# Reading a minibinder's interface with a bacterial thioesterase

The starting design is a helical minibinder of 79 residues, which rests its second and third helices against strands and loops of its target, a bacterial thioesterase.

Target sequence: MPELMPVYETQEEVMFFDTDIGGVVHNIAYLRMIETCRTKLATEKMGMNLKSMADTGLYPVVVRTEIDYKYPATLGHKLTIKGRLESLEKVKFWVSFEVYAEGIDRCLITCCQALAMVQMPAGRPQRLPKEWREMWGE

Starting binder: GSPDELAEYASVDELIDVMIDFWDWLEPRGGNPTAQAGIMRFFMAVLDDDKTDQEIIDVFRDLLDDPTFRDLLQAFLDQ

The predicted pose of the binder on its target:
């Protein structure tokens, strides 16, 4: 049986720099929070780290983001970002995210991102790691 | 095989493998800007979620119109 798909959660507190004048979280602020969660998912659960990337020249690059802003968060909210690996293709993989806030009983944000693994310095797409395909592929 | 057989019979996944291996064959031989630009155009199509497999294969076919790309790919395939 393949192993369960990796997941990771991060916590964020909405700060002044995350919001517009009305105290509502900027749409771009969610992307930063999602990037933090995606980085942790990669480093803590998928075996990627800065030394490995520098040694091999292999880097994940976002090639598509799909995001729905369903319900606003505001200044002072404590957010939970839940990330998960969804699927693997030959040179591309998909991750998804949901954002929740303490005190709100609905999902605020859903997001899906496609990433390519690229070989630097040329930036050429490369096959996903063999270990990933063995653990989480079909 | 031949480049024309790849265009007619290969899946996108098979073309991805060929293009990676073709790049890796070119690089230690000094590379070739025309061929490597063509390989990158192929991968831009692969990464475009709006393209079908047939559209991706059609990009590969278009690359074969460049004799430099075609001849180098043939040389790689003949080894």
């Amino acid at each position: 049986m393949p192993e369960l798909m990796p997941v990771y959660e991060t916590q964020e507190e909405v700060m002044f720099f995350d919001t517009d004048i009305g105290g509502v979280v900027h749409n771009i602020a969610y992307l930063r929070m999602i990037e933090t969660c995606r980085t942790k998912l990669a480093t803590e659960k998928m075996g990627m780290n800065l030394k490995s990337m520098a040694d091999t020249g292999l880097y994940p690059v976002v090639v598509r983001t799909e995001i729905d802003y369903k319900y606003p968060a505001t200044l002072g909210h404590k957010l939970t970002i839940k990330g998960r690996l969804e699927s693997l293709e030959k040179v591309k993989f998909w991750v998804s995210f949901e954002v929740y806030a303490e005190g709100i009983d609905r999902c605020l944000i859903t997001c899906c991102q496609a990433l390519a693994m690229v070989q630097m310095p040329a930036g050429r797409p490369q096959r996903l790691p063999k270990e990933w395909r063995e653990m989480w592929g079909e | 095989g031949s480049p024309d057989e790849l265009a007619e019979y290969a899946s996108v996944d098979e073309l991805i493998d060929v293009m990676i291996d073709f790049w890796d064959w070119l690089e230690p031989r000094g590379g070739n800007p025309t061929a490597q630009a063509g390989i990158m155009r192929f991968f831009m199509a692969v990464l475009d979620d709006d393209k079908t497999d047939q559209e991706i294969i059609d990009v590969f076919r278009d690359l074969l119109d460049d004799p430099t790309f075609r001849d180098l790919l043939q040389a790689f395939l003949d080894q």

On the binder's helix 2, the acidic D17, D21 and D24 pair with a basic patch formed by target K90, R124 and R127, while I16, I20 and W23 pack alongside. Helix 3 lays M40 and F43 against target R124 and P125. In the following loop, binder D49 reaches target R64, K92 and W94.

All structures and outcomes here are computed rather than measured, so real binding may differ. Each round makes a substitution in the best design so far, the incumbent.

## 1. W23E

Where does the W23E variant land relative to the starting design? Below it, in the prediction. The tryptophan on helix 2 lies against target A122 and R124, whereas glutamate touches only R124 and forms no salt bridge with it. The broad ring probably supplies packing that a smaller side chain cannot replace.

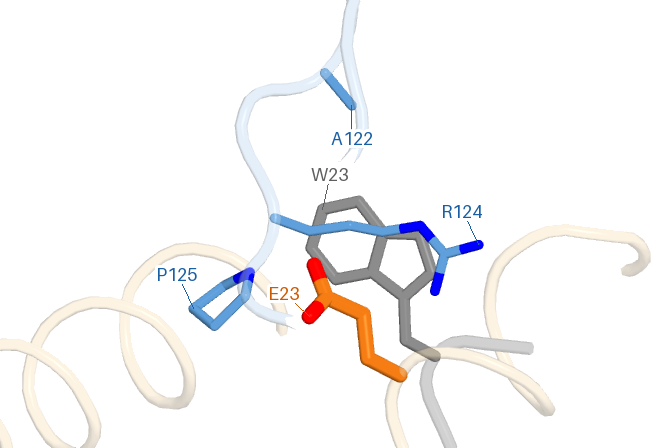
W23E beside target A122, R124 and P125, with the old side chain in gray, the new one in orange and target residues in blue. These views use one predicted model apiece and draw its polar contacts as dashes; the description keeps to bonds found in a majority of the models.

## 2. F43L

How does predicted affinity change with F43L? It rises, and this variant becomes the incumbent. Leucine on helix 3 meets target R124 and P125, just as phenylalanine did. The differences lie around it: binder M44 replaces M40 against P125, and binder D13 and D17 gain backbone hydrogen bonds to target K90 and R127, respectively. The smaller side chain may let the helices settle differently.

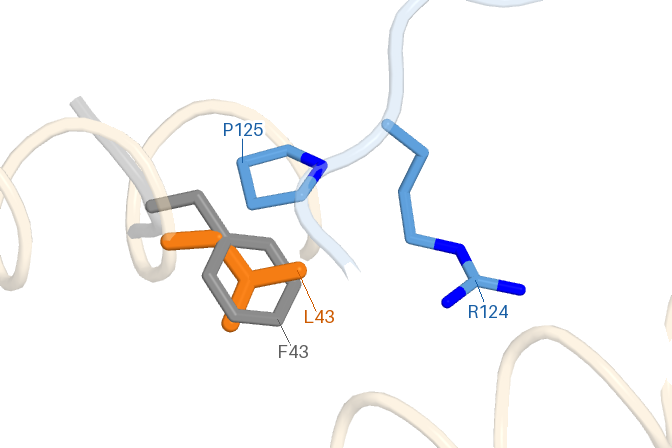
F43L beside target R124 and P125.

## 3. D53P

Is D53P a help, a hindrance or neither for predicted binding? A help, and it is carried forward with F43L. Neither residue at this helix 4 position makes a lasting contact with the target, and binder D13 loses its packing against target K90, so the contacts do not explain the gain. Proline might act indirectly by stiffening the local backbone.

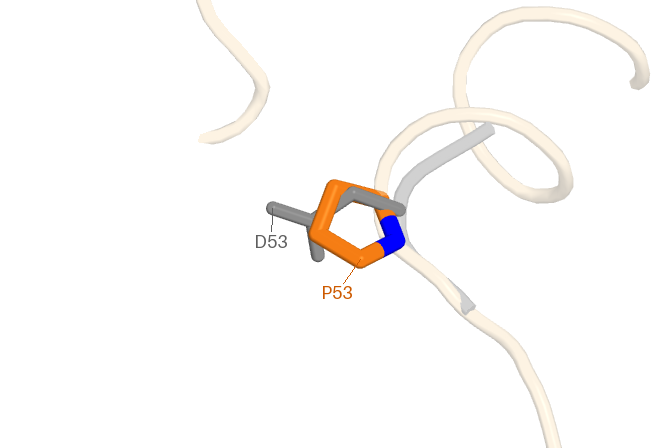
D53P, with no target residue close enough to draw.

## 4. D13Q

Would D13Q hurt the binder's predicted grip? Yes, it is expected to weaken binding. The aspartate on helix 2 makes a backbone hydrogen bond to target K90, while glutamine merely rests against that lysine. Losing the bond, along with a negative charge near a positive side chain, may account for the drop.

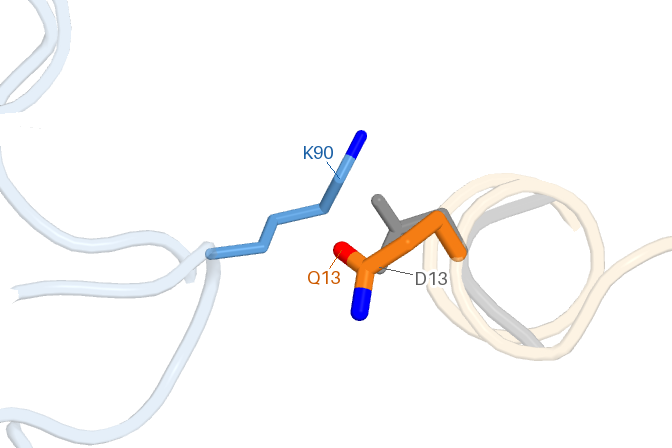
D13Q beside target K90.

## 5. D24L

Where does D24L land against the incumbent? Below it in predicted binding. Binder D24 forms a salt bridge with target R124, but leucine only grazes R124 and R127. Binder D13 gains a salt bridge to target K90, apparently too little to make up for trading a charge pair for so little packing.

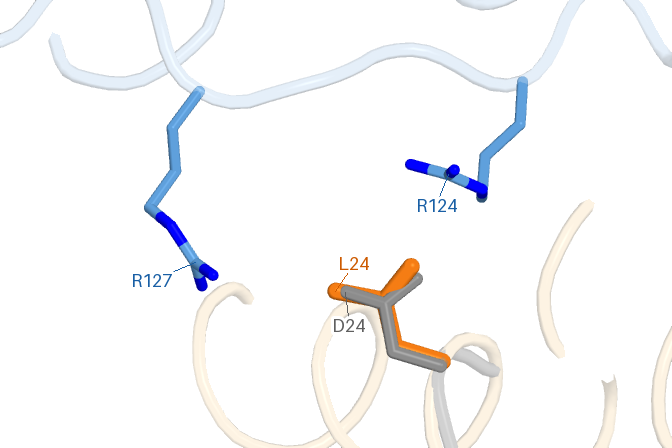
D24L beside target R124 and R127.

## 6. D49L

What happens to predicted affinity with D49L? It rises, and the substitution joins F43L and D53P in the incumbent. The loop aspartate had packed against target R64 and paired with K92. Leucine gives up that salt bridge, keeps R64 and reaches target V63, suggesting that these strands suit a nonpolar partner.

The neighbors adjust too. Binder V46 takes over from L47 in making a backbone hydrogen bond to target K92, and L47 leaves target V91. Farther off, binder D13 trades its hydrogen bond to target K90 for packing.

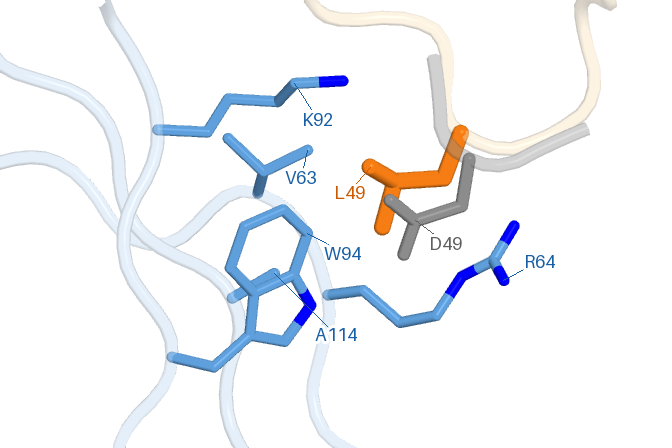
D49L among target V63, R64, K92, W94 and A114.

## 7. M40T

Does M40T help predicted binding, hinder it or do neither? It hinders. Methionine extends from helix 3 to lie against target R124, which the shorter threonine scarcely reaches. Although binder D13 regains its backbone hydrogen bond to target K90, the lost reach seems to matter more.

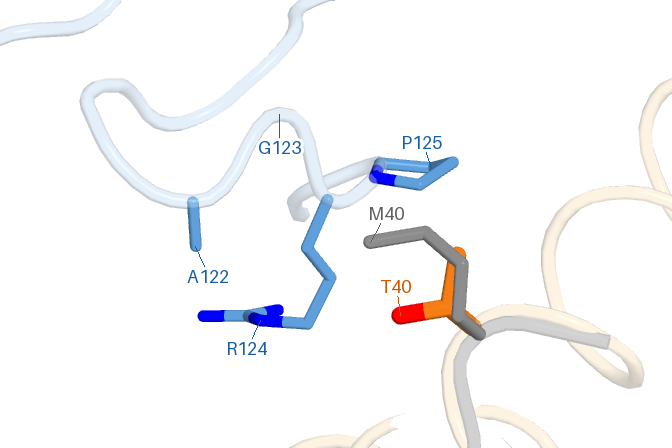
M40T near target A122, G123, R124 and P125.

## 8. I20N

Would I20N tighten or loosen the binder's grip? It is predicted to loosen it. Isoleucine on helix 2 sits against target Q126 and R127. Asparagine exchanges that packing for hydrogen bonding to target R124, while binder L49 shifts from target V63 to K92 and W94. Polar groups must shed water to enter an interface, and the new bonds may not repay that cost.

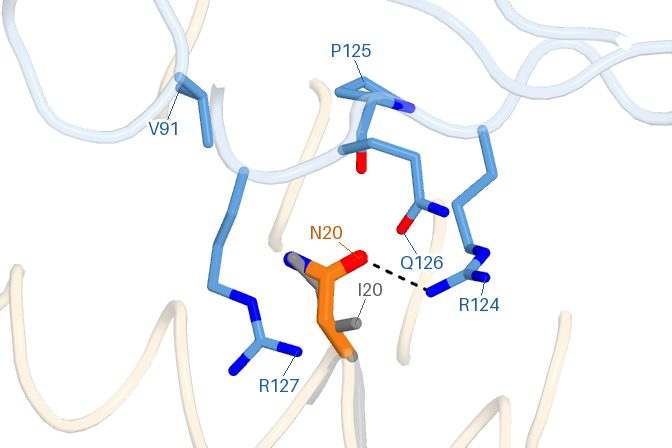
I20N near target V91 and the stretch from R124 to R127.

## 9. I20R

Where does the prediction place I20R relative to the incumbent? Far below it. The variant has no reliably modelled placement, so there are no new contacts to compare with isoleucine's. A long, positive side chain is plausibly a poor match for a site flanked by target R124 and R127.

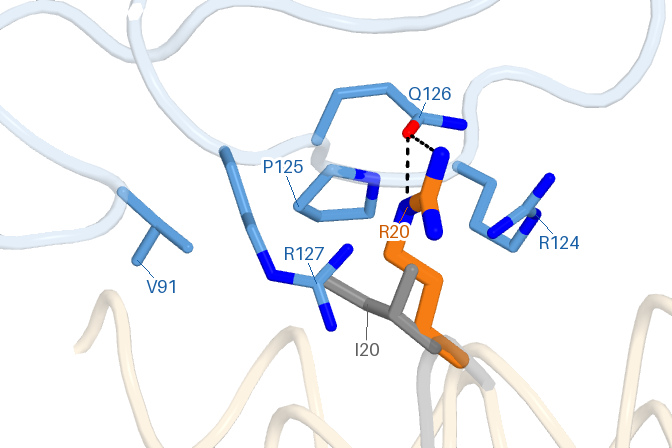
I20R with target V91, R124, P125, Q126 and R127.

## 10. L43F

How does predicted affinity respond to L43F? It holds about steady, and the incumbent keeps leucine. The restored phenylalanine still meets target R124 and P125. Binder M40 replaces M44 against P125, and binder I16 loses touch with target V91. Leucine's advantage in round 2 may therefore depend on the surrounding sequence, which now includes D53P + D49L.

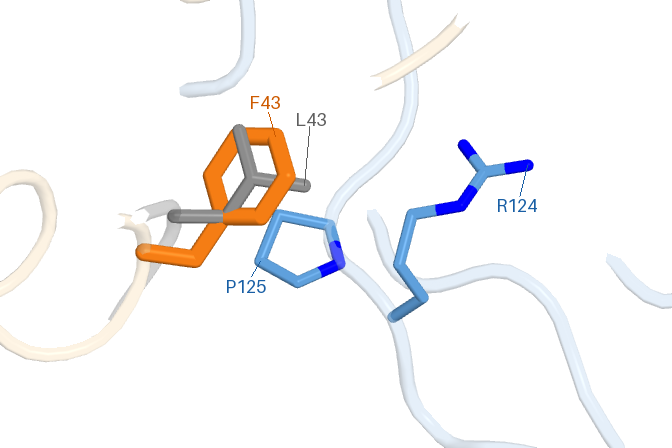
L43F beside target R124 and P125.

## 11. D17W

What is the verdict on D17W: help, hindrance or neither? A large hindrance to predicted binding. Binder D17 forms salt bridges with target K90 and R127, plus a backbone hydrogen bond to R127. Tryptophan touches the same residues but makes none of those bonds. This spot on helix 2 appears to need charge more than surface area.

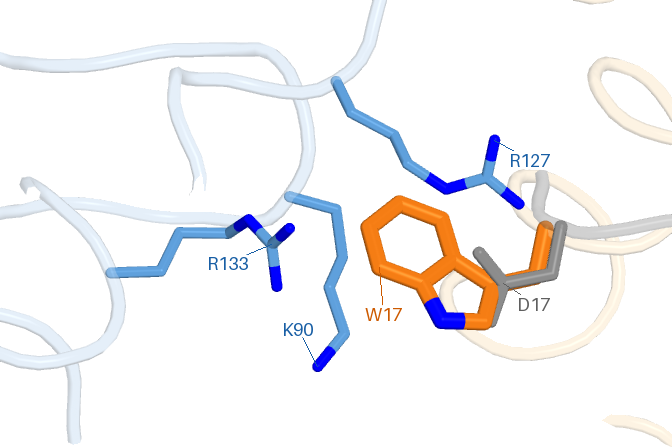
D17W near target K90, R127 and R133.

## 12. W23L

Would W23L change the binder's hold on the target? Yes, the predicted hold is much weaker. Leucine keeps target R124 but loses A122, and binder L43 also slips off R124. A new salt bridge from binder E27 to that arginine does not rescue the variant. Taken with W23E, this suggests that the ring's size and shape matter beyond simple hydrophobicity.

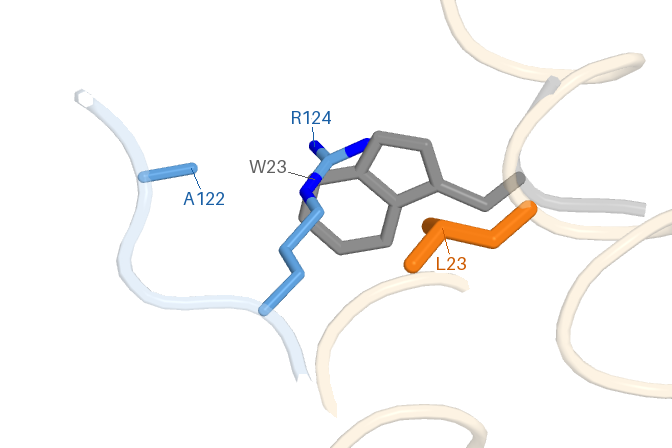
W23L beside target A122 and R124.

## 13. I20D

Where does I20D stand against the incumbent? Far below it in the prediction. An acid might seem a natural partner for the nearby target arginines, yet no dependable binding arrangement emerges. With both charges faring badly, the likelier requirement is the nonpolar packing that isoleucine provides against target Q126 and R127.

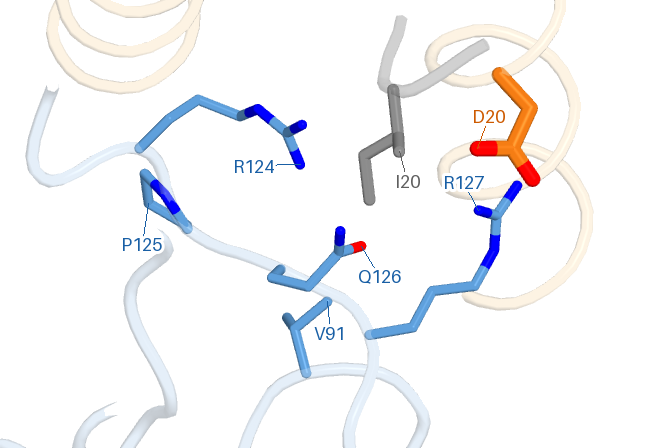
I20D laid onto the earlier design's pose, near target V91 and R124 to R127.

## 14. I20W

What does I20W do to predicted affinity? It falls sharply. Tryptophan keeps target Q126 and R127 and spreads onto R124 and P125. Meanwhile, binder D17 loses its packing against target K90 and its backbone hydrogen bond to R127. The bulky ring seems to gain its extra contact by disturbing an important neighbor.

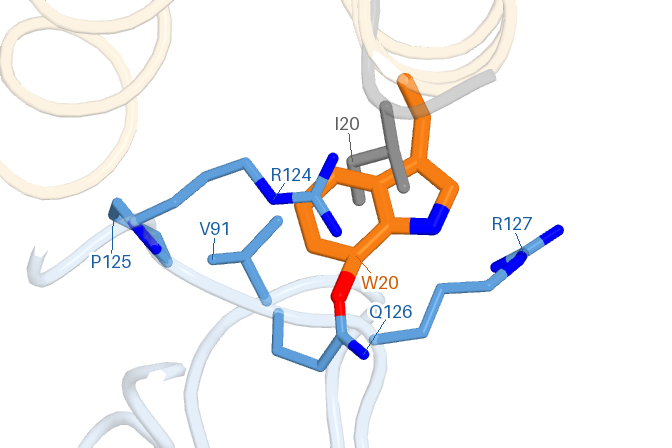
I20W with target V91, R124, P125, Q126 and R127.

## 15. L43E

Is L43E expected to help binding, hinder it or neither? To hinder it. Glutamate retains leucine's contacts with target R124 and P125 and adds a salt bridge to R124. However, binder D24 loses its own bridge to that arginine, while binder W23 and M44 leave target A122 and P125, respectively. The new acid probably competes for a partner that is already engaged.

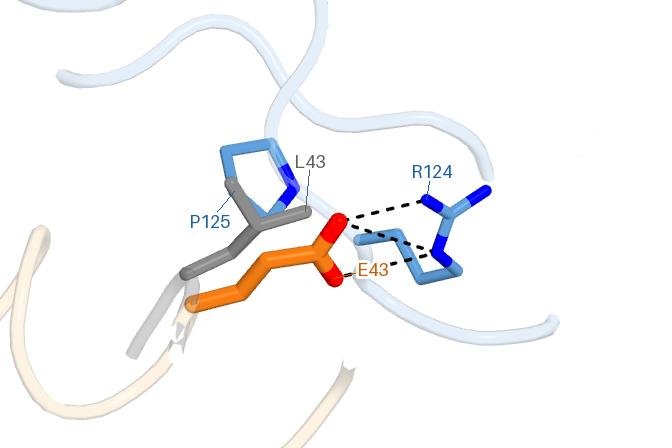
L43E beside target R124 and P125.

## 16. I16Y

Would I16Y strengthen or weaken the binder's grip? It is predicted to weaken it greatly. Isoleucine on helix 2 nestles against target K90 and V91. Tyrosine keeps V91 but leaves K90 for target P125 and Q126, hydrogen bonding to the Q126 backbone. Binder D17 also stops packing against K90, so the larger residue may spoil the fit along that target loop.

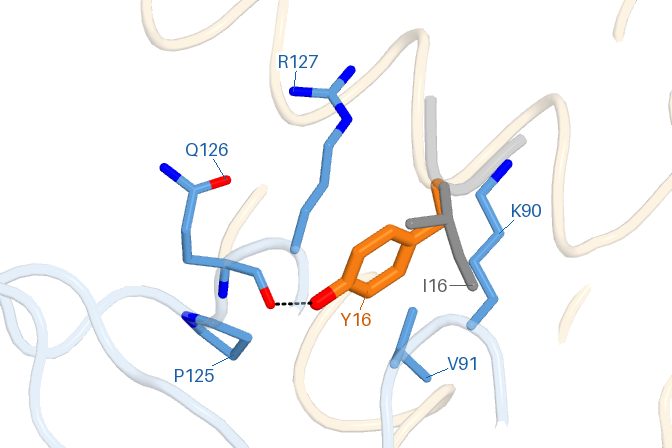
I16Y among target K90, V91, P125, Q126 and R127.

## 17. L49Y

Where does L49Y land relative to the incumbent? Below it in predicted binding. Tyrosine keeps target R64, trades V63 for W94 and hydrogen bonds to target E66. Nearby, binder V46 loses its backbone hydrogen bond to target K92, and binder D50 its salt bridge with R64. Accommodating the ring may pull the binder's loop out of position.

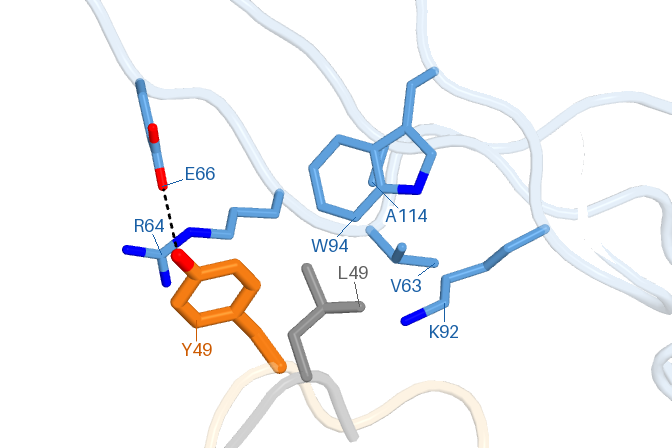
L49Y among target V63, R64, E66, K92 and W94.

## 18. I20Q

How does predicted affinity change with I20Q? It falls. Glutamine stays against target R127 and hydrogen bonds to target R124 and the P125 backbone. Isoleucine's packing against target Q126 disappears, as does the backbone hydrogen bond from binder D17 to R127. As with asparagine, polar bonds seem a poor exchange for a nonpolar fit.

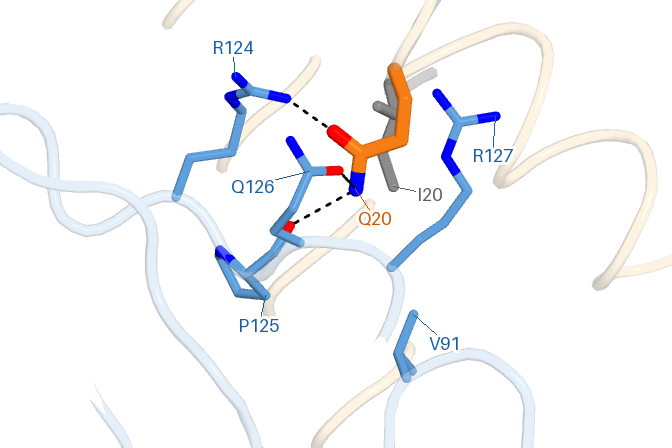
I20Q near target V91 and the stretch from R124 to R127.

## 19. I20V

Is I20V a help, a hindrance or neither for predicted binding? Neither, really, and isoleucine stays. Valine keeps target R127 but loses Q126, and binder D17 loses its backbone hydrogen bond to R127. Glutamine shares those losses and fares worse, which suggests that a compact, branched, nonpolar side chain matters more here than either contact.

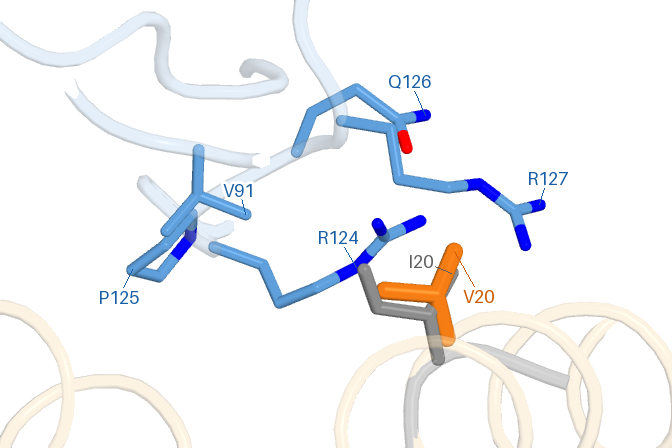
I20V with target V91, R124, P125, Q126 and R127.

## The final design and what the target favors

The best design overall is F43L + D53P + D49L. It is predicted to bind far better than the start, and its interface is modelled with confidence.

Final binder: GSPDELAEYASVDELIDVMIDFWDWLEPRGGNPTAQAGIMRFLMAVLDLDKTPQEIIDVFRDLLDDPTFRDLLQAFLDQ

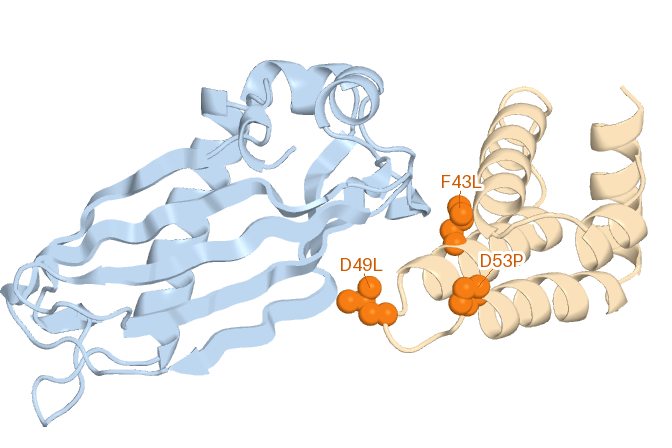
The final complex, with the target in pale blue, the binder in pale orange and side chains that differ from the start as orange spheres.

The predictions favor a binder that meets target K90, R124 and R127 with both acids and closely fitted nonpolar groups. On binder helix 2, that means aspartate at 17 especially, and also at 13 and 24. Binder D21 forms a salt bridge too, though it is untested. Between the acids, the preferred residues are isoleucine at 16, isoleucine or valine at 20, and tryptophan at 23.

On helix 3, the predictions favor methionine's reach at 40 and a hydrophobic residue at 43, where leucine and phenylalanine are comparable in the final design. Leucine suits loop position 49, against target V63 and R64, and proline is favored at 53 despite making no lasting contact.

The changes to avoid, by these predictions, are large rings at binder positions 16, 17, 20 and 49, polar or charged residues at 20, smaller side chains at 23 or 40, and an acid at 43. On this surface, a new hydrogen bond or salt bridge tends not to pay when it displaces the packing and pairing already in place.